Mutating a nanobody against cytidine deaminase

The starting design was a 118-residue nanobody that sat against a helix near the N-terminus of cytidine deaminase and reached onto the neighbouring strands and loop. All structures and outcomes here were computed, and none was checked by experiment.

The target sequence: MDEVELIRAASEARQEAYAPYSGFRVGAAVICDDGRIFAGANVENAVYGLSICAERVAMSKAVSEGCRRFEALAIIADGPTPCPPCGACRQFLAEFGAESLVIMANTKGETKKALIKELLPYAFTNERLFADKG

The starting nanobody: QVQLVESGGGLVQAGGSLRLSCAASRSIEGIYNMGWYRQAPGKQRELVADIPSSGSTNYADSVKGRFTIARDNAKNTAYLQMNSLKPEDTAVYYCNALDLDSSSPDLWGQGTQVTVSS

In silico complex, binder last:
């Protein structure tokens, strides 16, 4: 898995972010277990509940093309520290790979890496759903 | 915007050496990654080596032990030292910079020809 290529895709996608309300422009890219890369940027809406995170844009594009396992997700945004995914995006990623690598970056070039299981240690899963009912 | 100018290419006999330079139009200290790619006629562009602002350099298997990438922040230049050149190294070599704080983060030079005769 080529981390630089994933960061490149996320950075290029960020340039197309639609964030007129917050000004917080995010790019993201995901790499499938077959090597395909899918990238996206956040899309804000005046009704904030309709806004779509960059991570989910990228992951939804990948799933729509038949990808079911992600090796890594990269996220880049401006800020003093590397940009972490929100809780919803962590759960979305965990659905497609509990061992996926998350690469968090800021535009200053600082990065932090963690496995999704480290970012969401008690993730809600299909097994947990059925176990919790039992 | 960072602009990249490659130099140092040319014709060399097998076993020889060349040093490619990639001069940037501004400081390279904040650039996330700098690298060299090459493309031979009829082939896809491939990574030769890269050097991130922090972390380990990376080399293609075909050049390990023969090529060395370096940054010189004082001269705003990245270098690729190519030793023990083989005819298979013949290609156009491109400098790449990934500047995450740029409106055009993925930047490429125009390329420099390296030709290794047998």
């Amino acid at each position: 898995m080529d981390e630089v290529e994933l960061i490149r895709a996320a950075s290029e996608a960020r340039q197309e972010a639609y964030a007129p309300y917050s000004g917080f422009r995010v790019g993201a890219a995901v790499i499938c277990d077959d090597g395909r890369i899918f990238a996206g940027a956040n899309v804000e809406n005046a009704v904030y509940g309709l806004s779509i995170c960059a991570e989910r844009v990228a992951m939804s594009k990948a799933v729509s093309e038949g990808c079911r396992r992600f090796e890594a997700l990269a996220i880049i945004a401006d800020g003093p520290t590397p940009c972490p995914p929100c809780g919803a995006c962590r759960q979305f990623l965990a659905e497609f790979g509990a061992e996926s690598l998350v690469i968090m970056a800021n535009t200053k070039g600082e990065t932090k890496k963690a496995l999704i299981k480290e970012l969401l240690p008690y993730a809600f899963t299909n097994e947990r759903l059925f176990a919790d009912k039992g | 915007q960072v602009q990249l100018v490659e130099s140092g290419g040319g014709l060399v006999q097998a076993g020889g050496s060349l040093r490619l330079s990639c001069a940037a139009s501004r400081s390279i200290e904040g650039i996330y990654n700098m690298g060299w790619y090459r493309q031979a006629p009829g082939k896809q562009r491939e990574l030769v080596a890269d050097i991130p602002s922090s972390g380990s350099t990376n080399y293609a298997d075909s050049v390990k032990g023969r090529f060395t990438i370096a940054r010189d922040n004082a001269k705003n230049t990245a270098y690729l030292q190519m030793n023990s050149l083989k005819p298979e190294d013949t290609a156009v070599y491109y400098c790449n910079a990934l500047d995450l704080d740029s409106s055009s983060p993925d930047l490429w030079g125009q390329g420099t020809q390296v030709t290794v005769s047998s």

Residues are numbered sequentially along each chain, without an antibody numbering scheme. The binder's CDR3 loop supplied much of the interface: L100 lay against target I7, I76 and T107, and P105 against the helix. The target's R8 was surrounded by binder residues, with hydrogen bonds from Y37 and N96, packing from L98 and a salt bridge from D106. In CDR1, Y32 met target I7 and G109, and N33 met V4. Each step mutated the binder from the parent sequence, meaning the best design so far.

The first step was S103L+P105N in CDR3. S103 had grazed target Q15, while P105 rested on S11, E12 and Q15. The variant was predicted to associate less readily than the parent. L103 remained marginal, N105 hydrogen-bonded to target S11, and binder Y37 lost its bond to target R8. Removing the rigid proline may have loosened the loop, though neither mutation was tested alone.

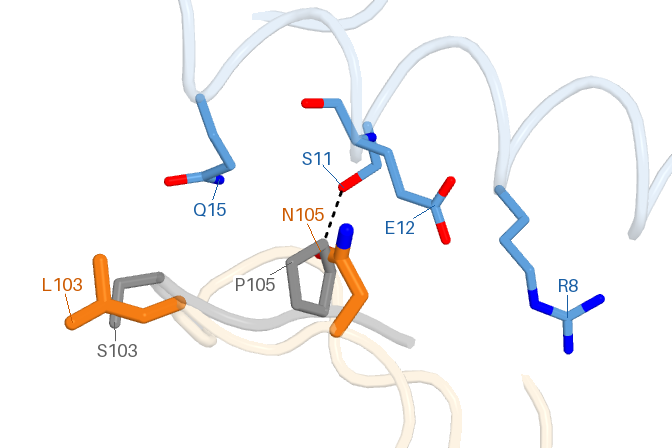
S103L+P105N near target R8, S11, E12 and Q15, with old side chains gray, new ones orange and target residues blue. In every panel, a dashed line is a polar contact in that particular model; the discussion ignores those that don't recur across predictions.

Next came S102G, at a CDR3 serine that only brushed target Q15. It brought a large loss in predicted affinity, and the binder could not be placed reliably. So faint a contact did not explain this; perhaps glycine made the loop too flexible.

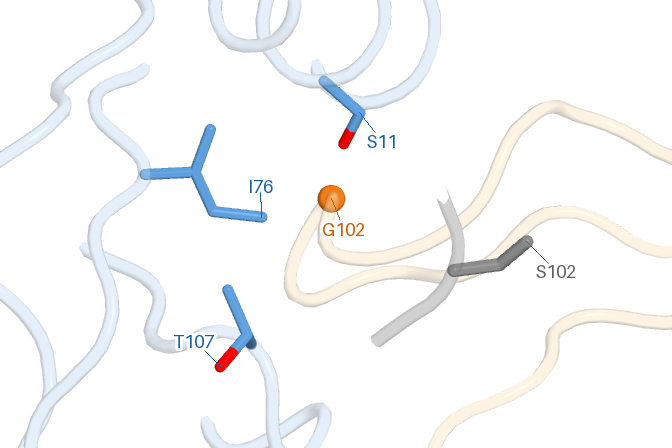
S102G laid onto the parent's pose, with target S11, I76 and T107.

N33D put a negative charge on the CDR1 residue lying against target V4. Relative to the parent sequence, it made the modelled interaction far weaker. No dependable binding geometry emerged, plausibly because a carboxylate is costly to shield from water against a valine.

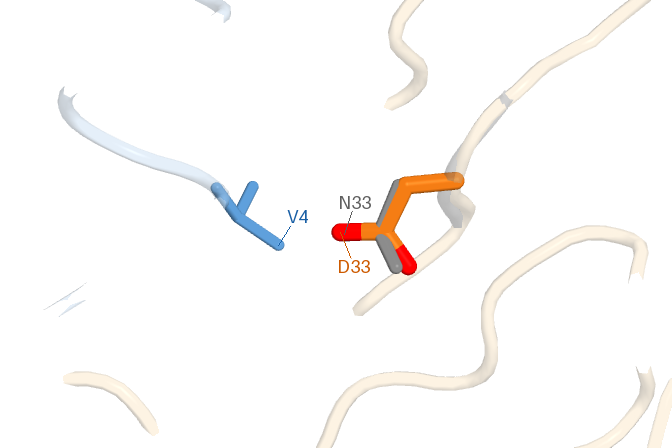
N33D superimposed on the parent's pose, beside target V4.

D101G removed the side chain of a CDR3 residue whose backbone hydrogen-bonded to that of target T107. The result for predicted binding was a gain, and this variant became the parent sequence. The backbone bond survived, while packing lapsed between binder Y32 and target G109, and between binder D106 and target E12. No new contact explained the gain; shedding the charge or freeing the backbone may have helped.

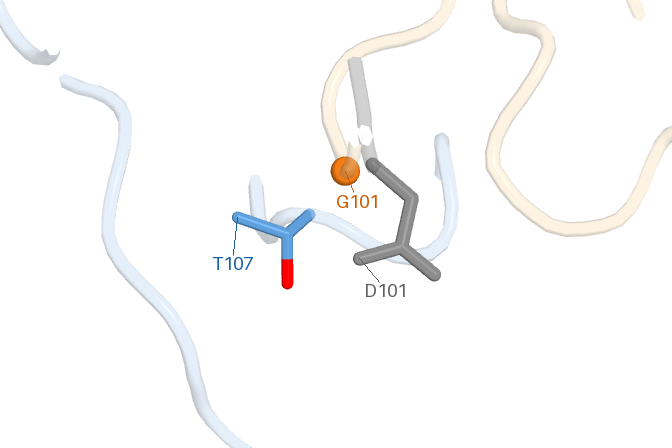
D101G beside target T107.

N33L+G101D placed leucine at the contact with target V4 and restored aspartate opposite target T107. Together they undermined the predicted interaction. L33 still met V4, and D101 added packing on T107, but binder Y32 lost target V4 and binder Y37 lost its bond to target R8. Since the step also undid a helpful mutation, leucine could not be singled out.

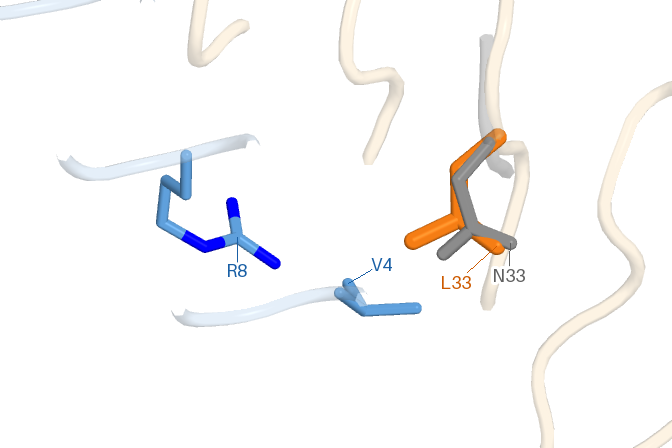
N33L with target V4 and R8.

P52T changed a CDR2 proline that had no consistent contact with the target. Predicted affinity stayed about level, and the parent was kept. The threonine only skimmed target V4, presumably too lightly to matter.

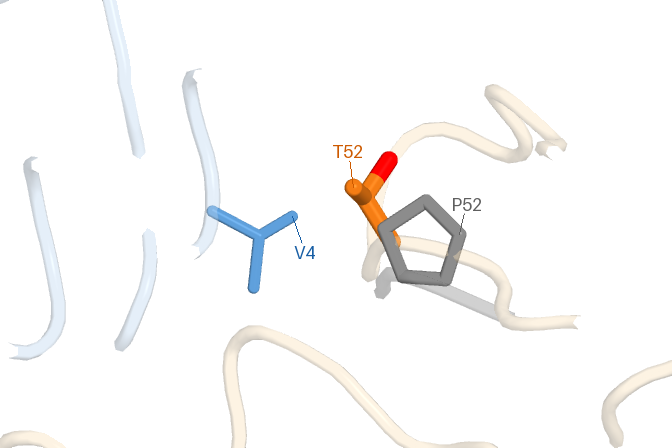
P52T beside target V4.

L100T shortened the CDR3 side chain nestled against target I7, I76 and T107. This variant was expected to associate far less readily than the parent. It had no convincing placement, suggesting that a small, partly polar residue could not cover the two isoleucines as leucine had.

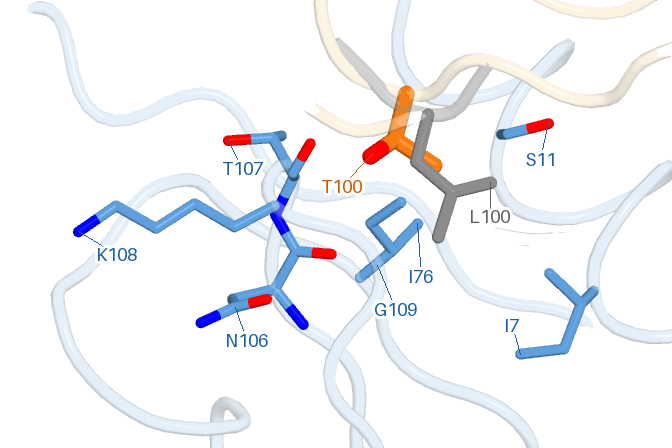
L100T laid onto the parent's pose, with target I7, S11, I76, N106, T107, K108 and G109.

G101E introduced glutamate at the backbone link to target T107. Assessed against the target, it showed a loss in computed affinity. The link held, E101 packed against target T107 and K108, and binder Y32 regained target G109, so added contact did not ensure improvement. Both acidic residues had now trailed glycine, hinting that this position preferred backbone freedom or no charge.

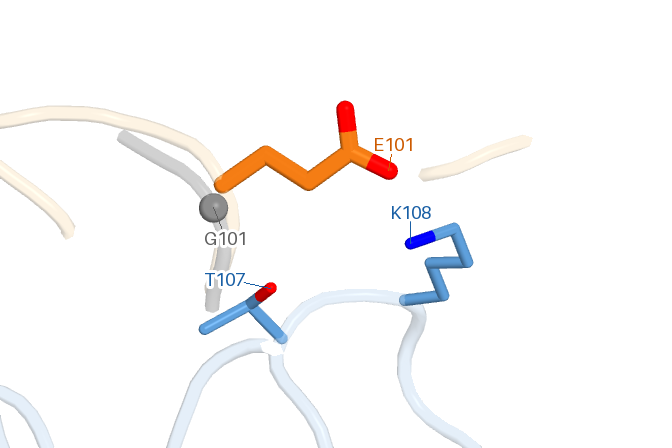
G101E with target T107 and K108.

N33A trimmed the asparagine facing target V4 to alanine. Relative to the parent, it made the predicted interaction stronger, and it was carried forward with D101G. A33 kept the V4 contact, and binder D50 now reached V4 too, despite approaching the target's acidic D2 and E5. A small nonpolar group probably suited the valine better than an amide or a charge, and allowed a closer approach.

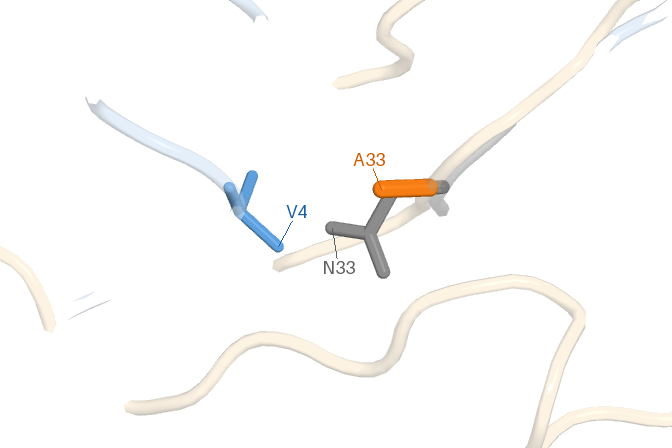
N33A beside target V4.

L100Q set a polar amide where leucine touched target I7, I76 and T107. Modelled binding fell far below that of the parent sequence. Q100 kept I76 and T107 but lost I7. The backbone bond from binder G101 to target T107 also disappeared, although binder S53 gained one to the backbone of target G109. As with threonine, the likely problem was polarity on a hydrophobic patch.

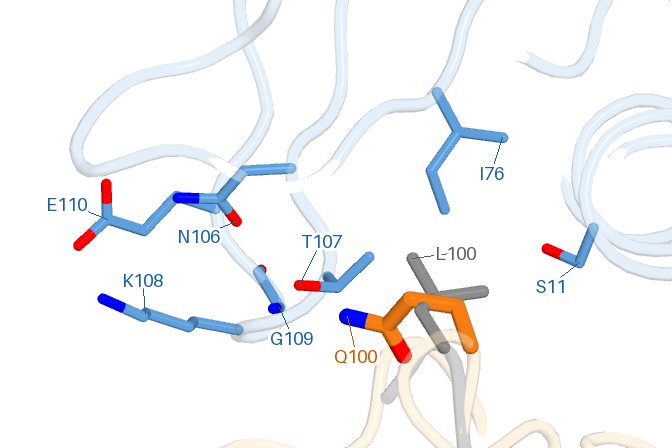
L100Q with target S11, I76 and N106 through E110.

G30T+S53T altered two residues at the rim, G30 in CDR1 grazing target K108 and G109, and S53 in CDR2 grazing G109. The pair left the predicted interaction about as strong as before and was not kept. T30 packed against target K108 and binder L100 reached G109, while binder L98 and P105 lost contacts along the target helix. These shifts may have cancelled out.

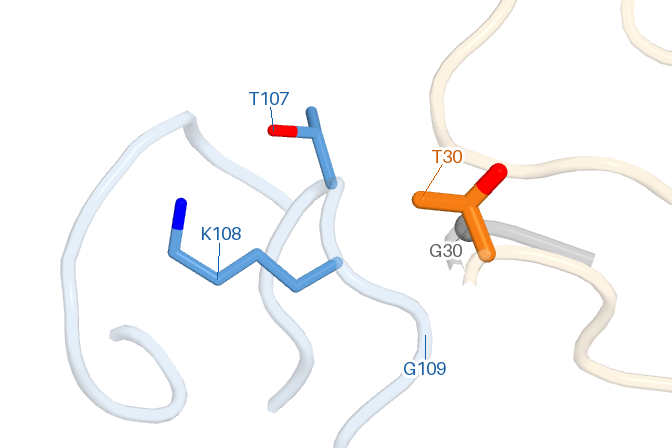
G30T with target T107, K108 and G109.

S53T was then tried alone, at that light contact with target G109. Predicted affinity was on a par with the parent, which stayed in place. Threonine touched G109 just as faintly, so its extra methyl group apparently added little.

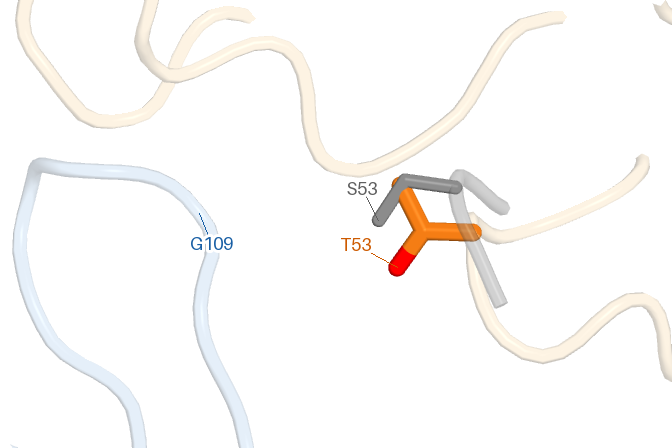
S53T beside target G109.

E29Y put an aromatic ring in place of a CDR1 glutamate with no lasting target contact. The variant was predicted to associate less readily than the parent. Y29 scarcely reached target K108, while binder L98 lost target I7 and binder P105 lost target S11 and Q15. The mutation may have shifted the binder's seating on the helix for little return.

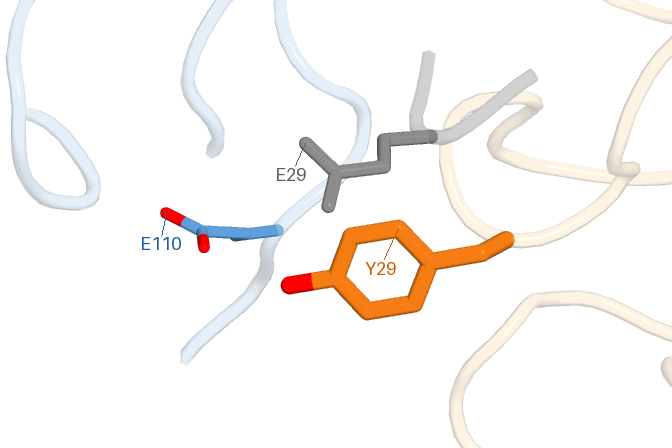
E29Y near target E110, with the parent laid onto the variant's pose.

S53T+S54D combined the threonine near target G109 with an aspartate at a CDR2 position that had made no regular contact. This gave a gain in predicted affinity, and both mutations entered the parent sequence. D54 formed a salt bridge with target K113, while T53 stayed peripheral. Because S53T alone had been neutral, the new charge pair was the likely source.

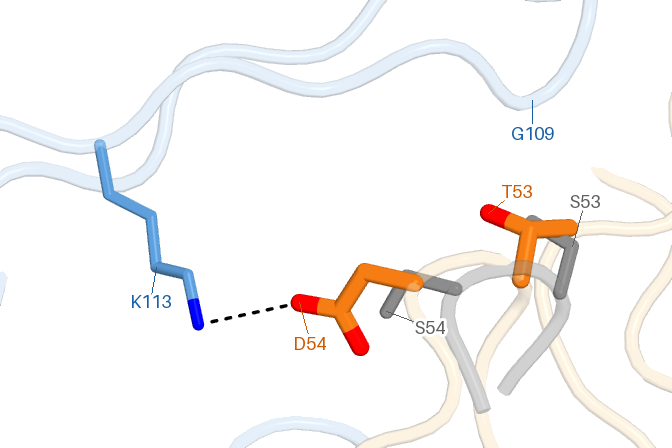
S53T+S54D with target G109 and K113.

D106W replaced the CDR3 aspartate that paired with target R8 and also lay near the like-charged E12. Compared with the parent, it made the computed interaction much weaker. Tryptophan still lay against R8, but the salt bridge was gone, as were the hydrogen bonds from binder Y37 to target E5 and R8 and from binder N96 to R8. Aspartate probably helped organize this whole polar network, outweighing any repulsion from E12.

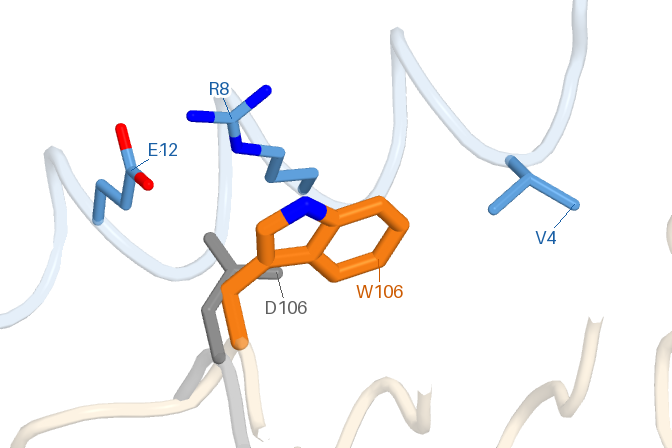
D106W with target V4, R8 and E12.

D54K+L98T reversed the charge facing target K113 and shortened the CDR3 leucine lying on target I7 and R8. The result was a large loss in predicted binding, with no trustworthy arrangement of the complex. Repulsion between lysines and lost hydrophobic packing were both plausible causes, and this step could not separate them.

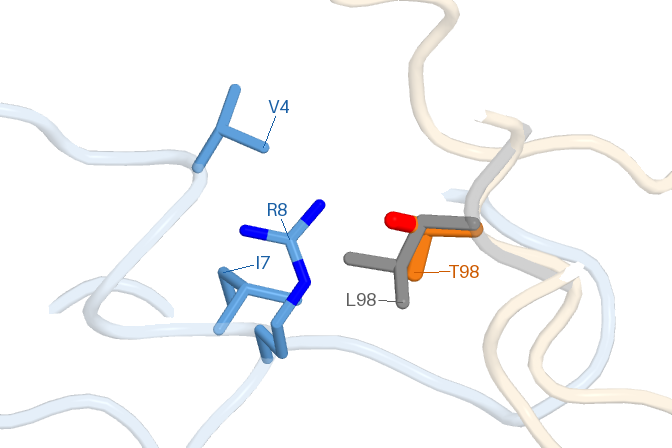
L98T laid onto the parent's pose, with target V4, I7 and R8.

G30A added a methyl group to the CDR1 glycine that skirted target T107, K108 and G109. The mutation undermined the modelled interaction. A30 remained only lightly engaged, while binder L98 lost target I7 and binder P105 lost target S11. The same losses had been tolerated in G30T+S53T, so the contacts left this result unexplained.

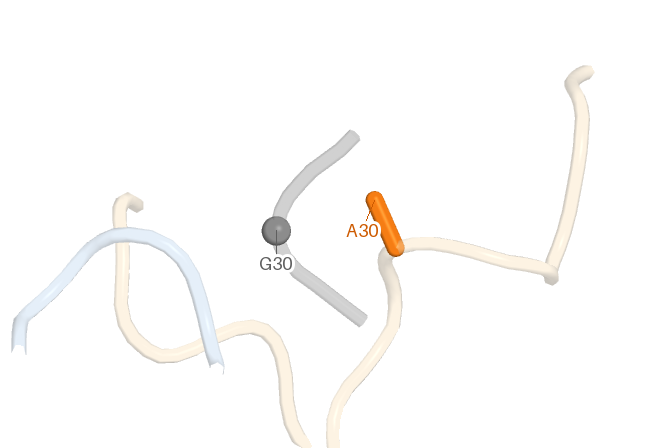
G30A, with the parent laid onto the variant's pose and no target residue near enough to draw.

The best design overall therefore carried N33A+S53T+S54D+D101G. It was predicted to bind far better than the starting nanobody, and its interface was modelled with confidence.

Its sequence: QVQLVESGGGLVQAGGSLRLSCAASRSIEGIYAMGWYRQAPGKQRELVADIPTDGSTNYADSVKGRFTIARDNAKNTAYLQMNSLKPEDTAVYYCNALDLGSSSPDLWGQGTQVTVSS

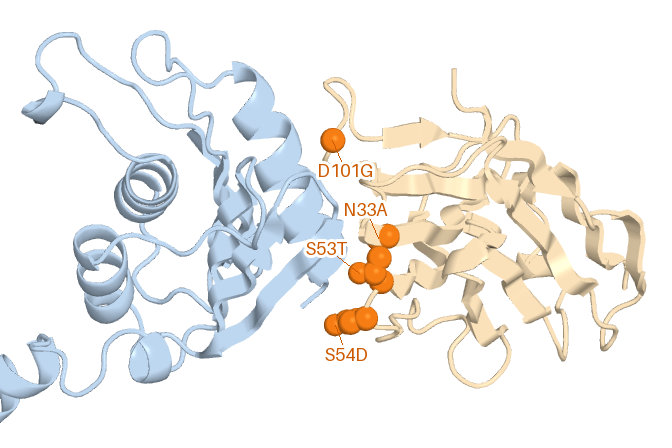
The whole final complex, with the target pale blue, the binder pale orange and the side chains changed from the start as orange spheres.

Taken together, the predictions favored a binder built around two anchors. One was hydrophobic: leucine at binder position 100, covering target I7 and I76, with L98 and Y32 also on I7. The other was polar: aspartate at binder position 106, paired with target R8 and supported by hydrogen bonds from Y37 and N96. Around these, they favored a small nonpolar residue at position 33 against target V4, glycine at 101 for the backbone link to target T107, and an acid at 54 facing target K113.

They disfavored polar replacements for binder L100, a bulky aromatic in place of D106, acids at 33 or 101, and glycine at 102, and they gave no reason to abandon P105. Mutations at binder positions 29, 30, 52 and 53 showed no predicted benefit of their own, and extra contact at the rim seemed worth little when it cost packing along the target helix.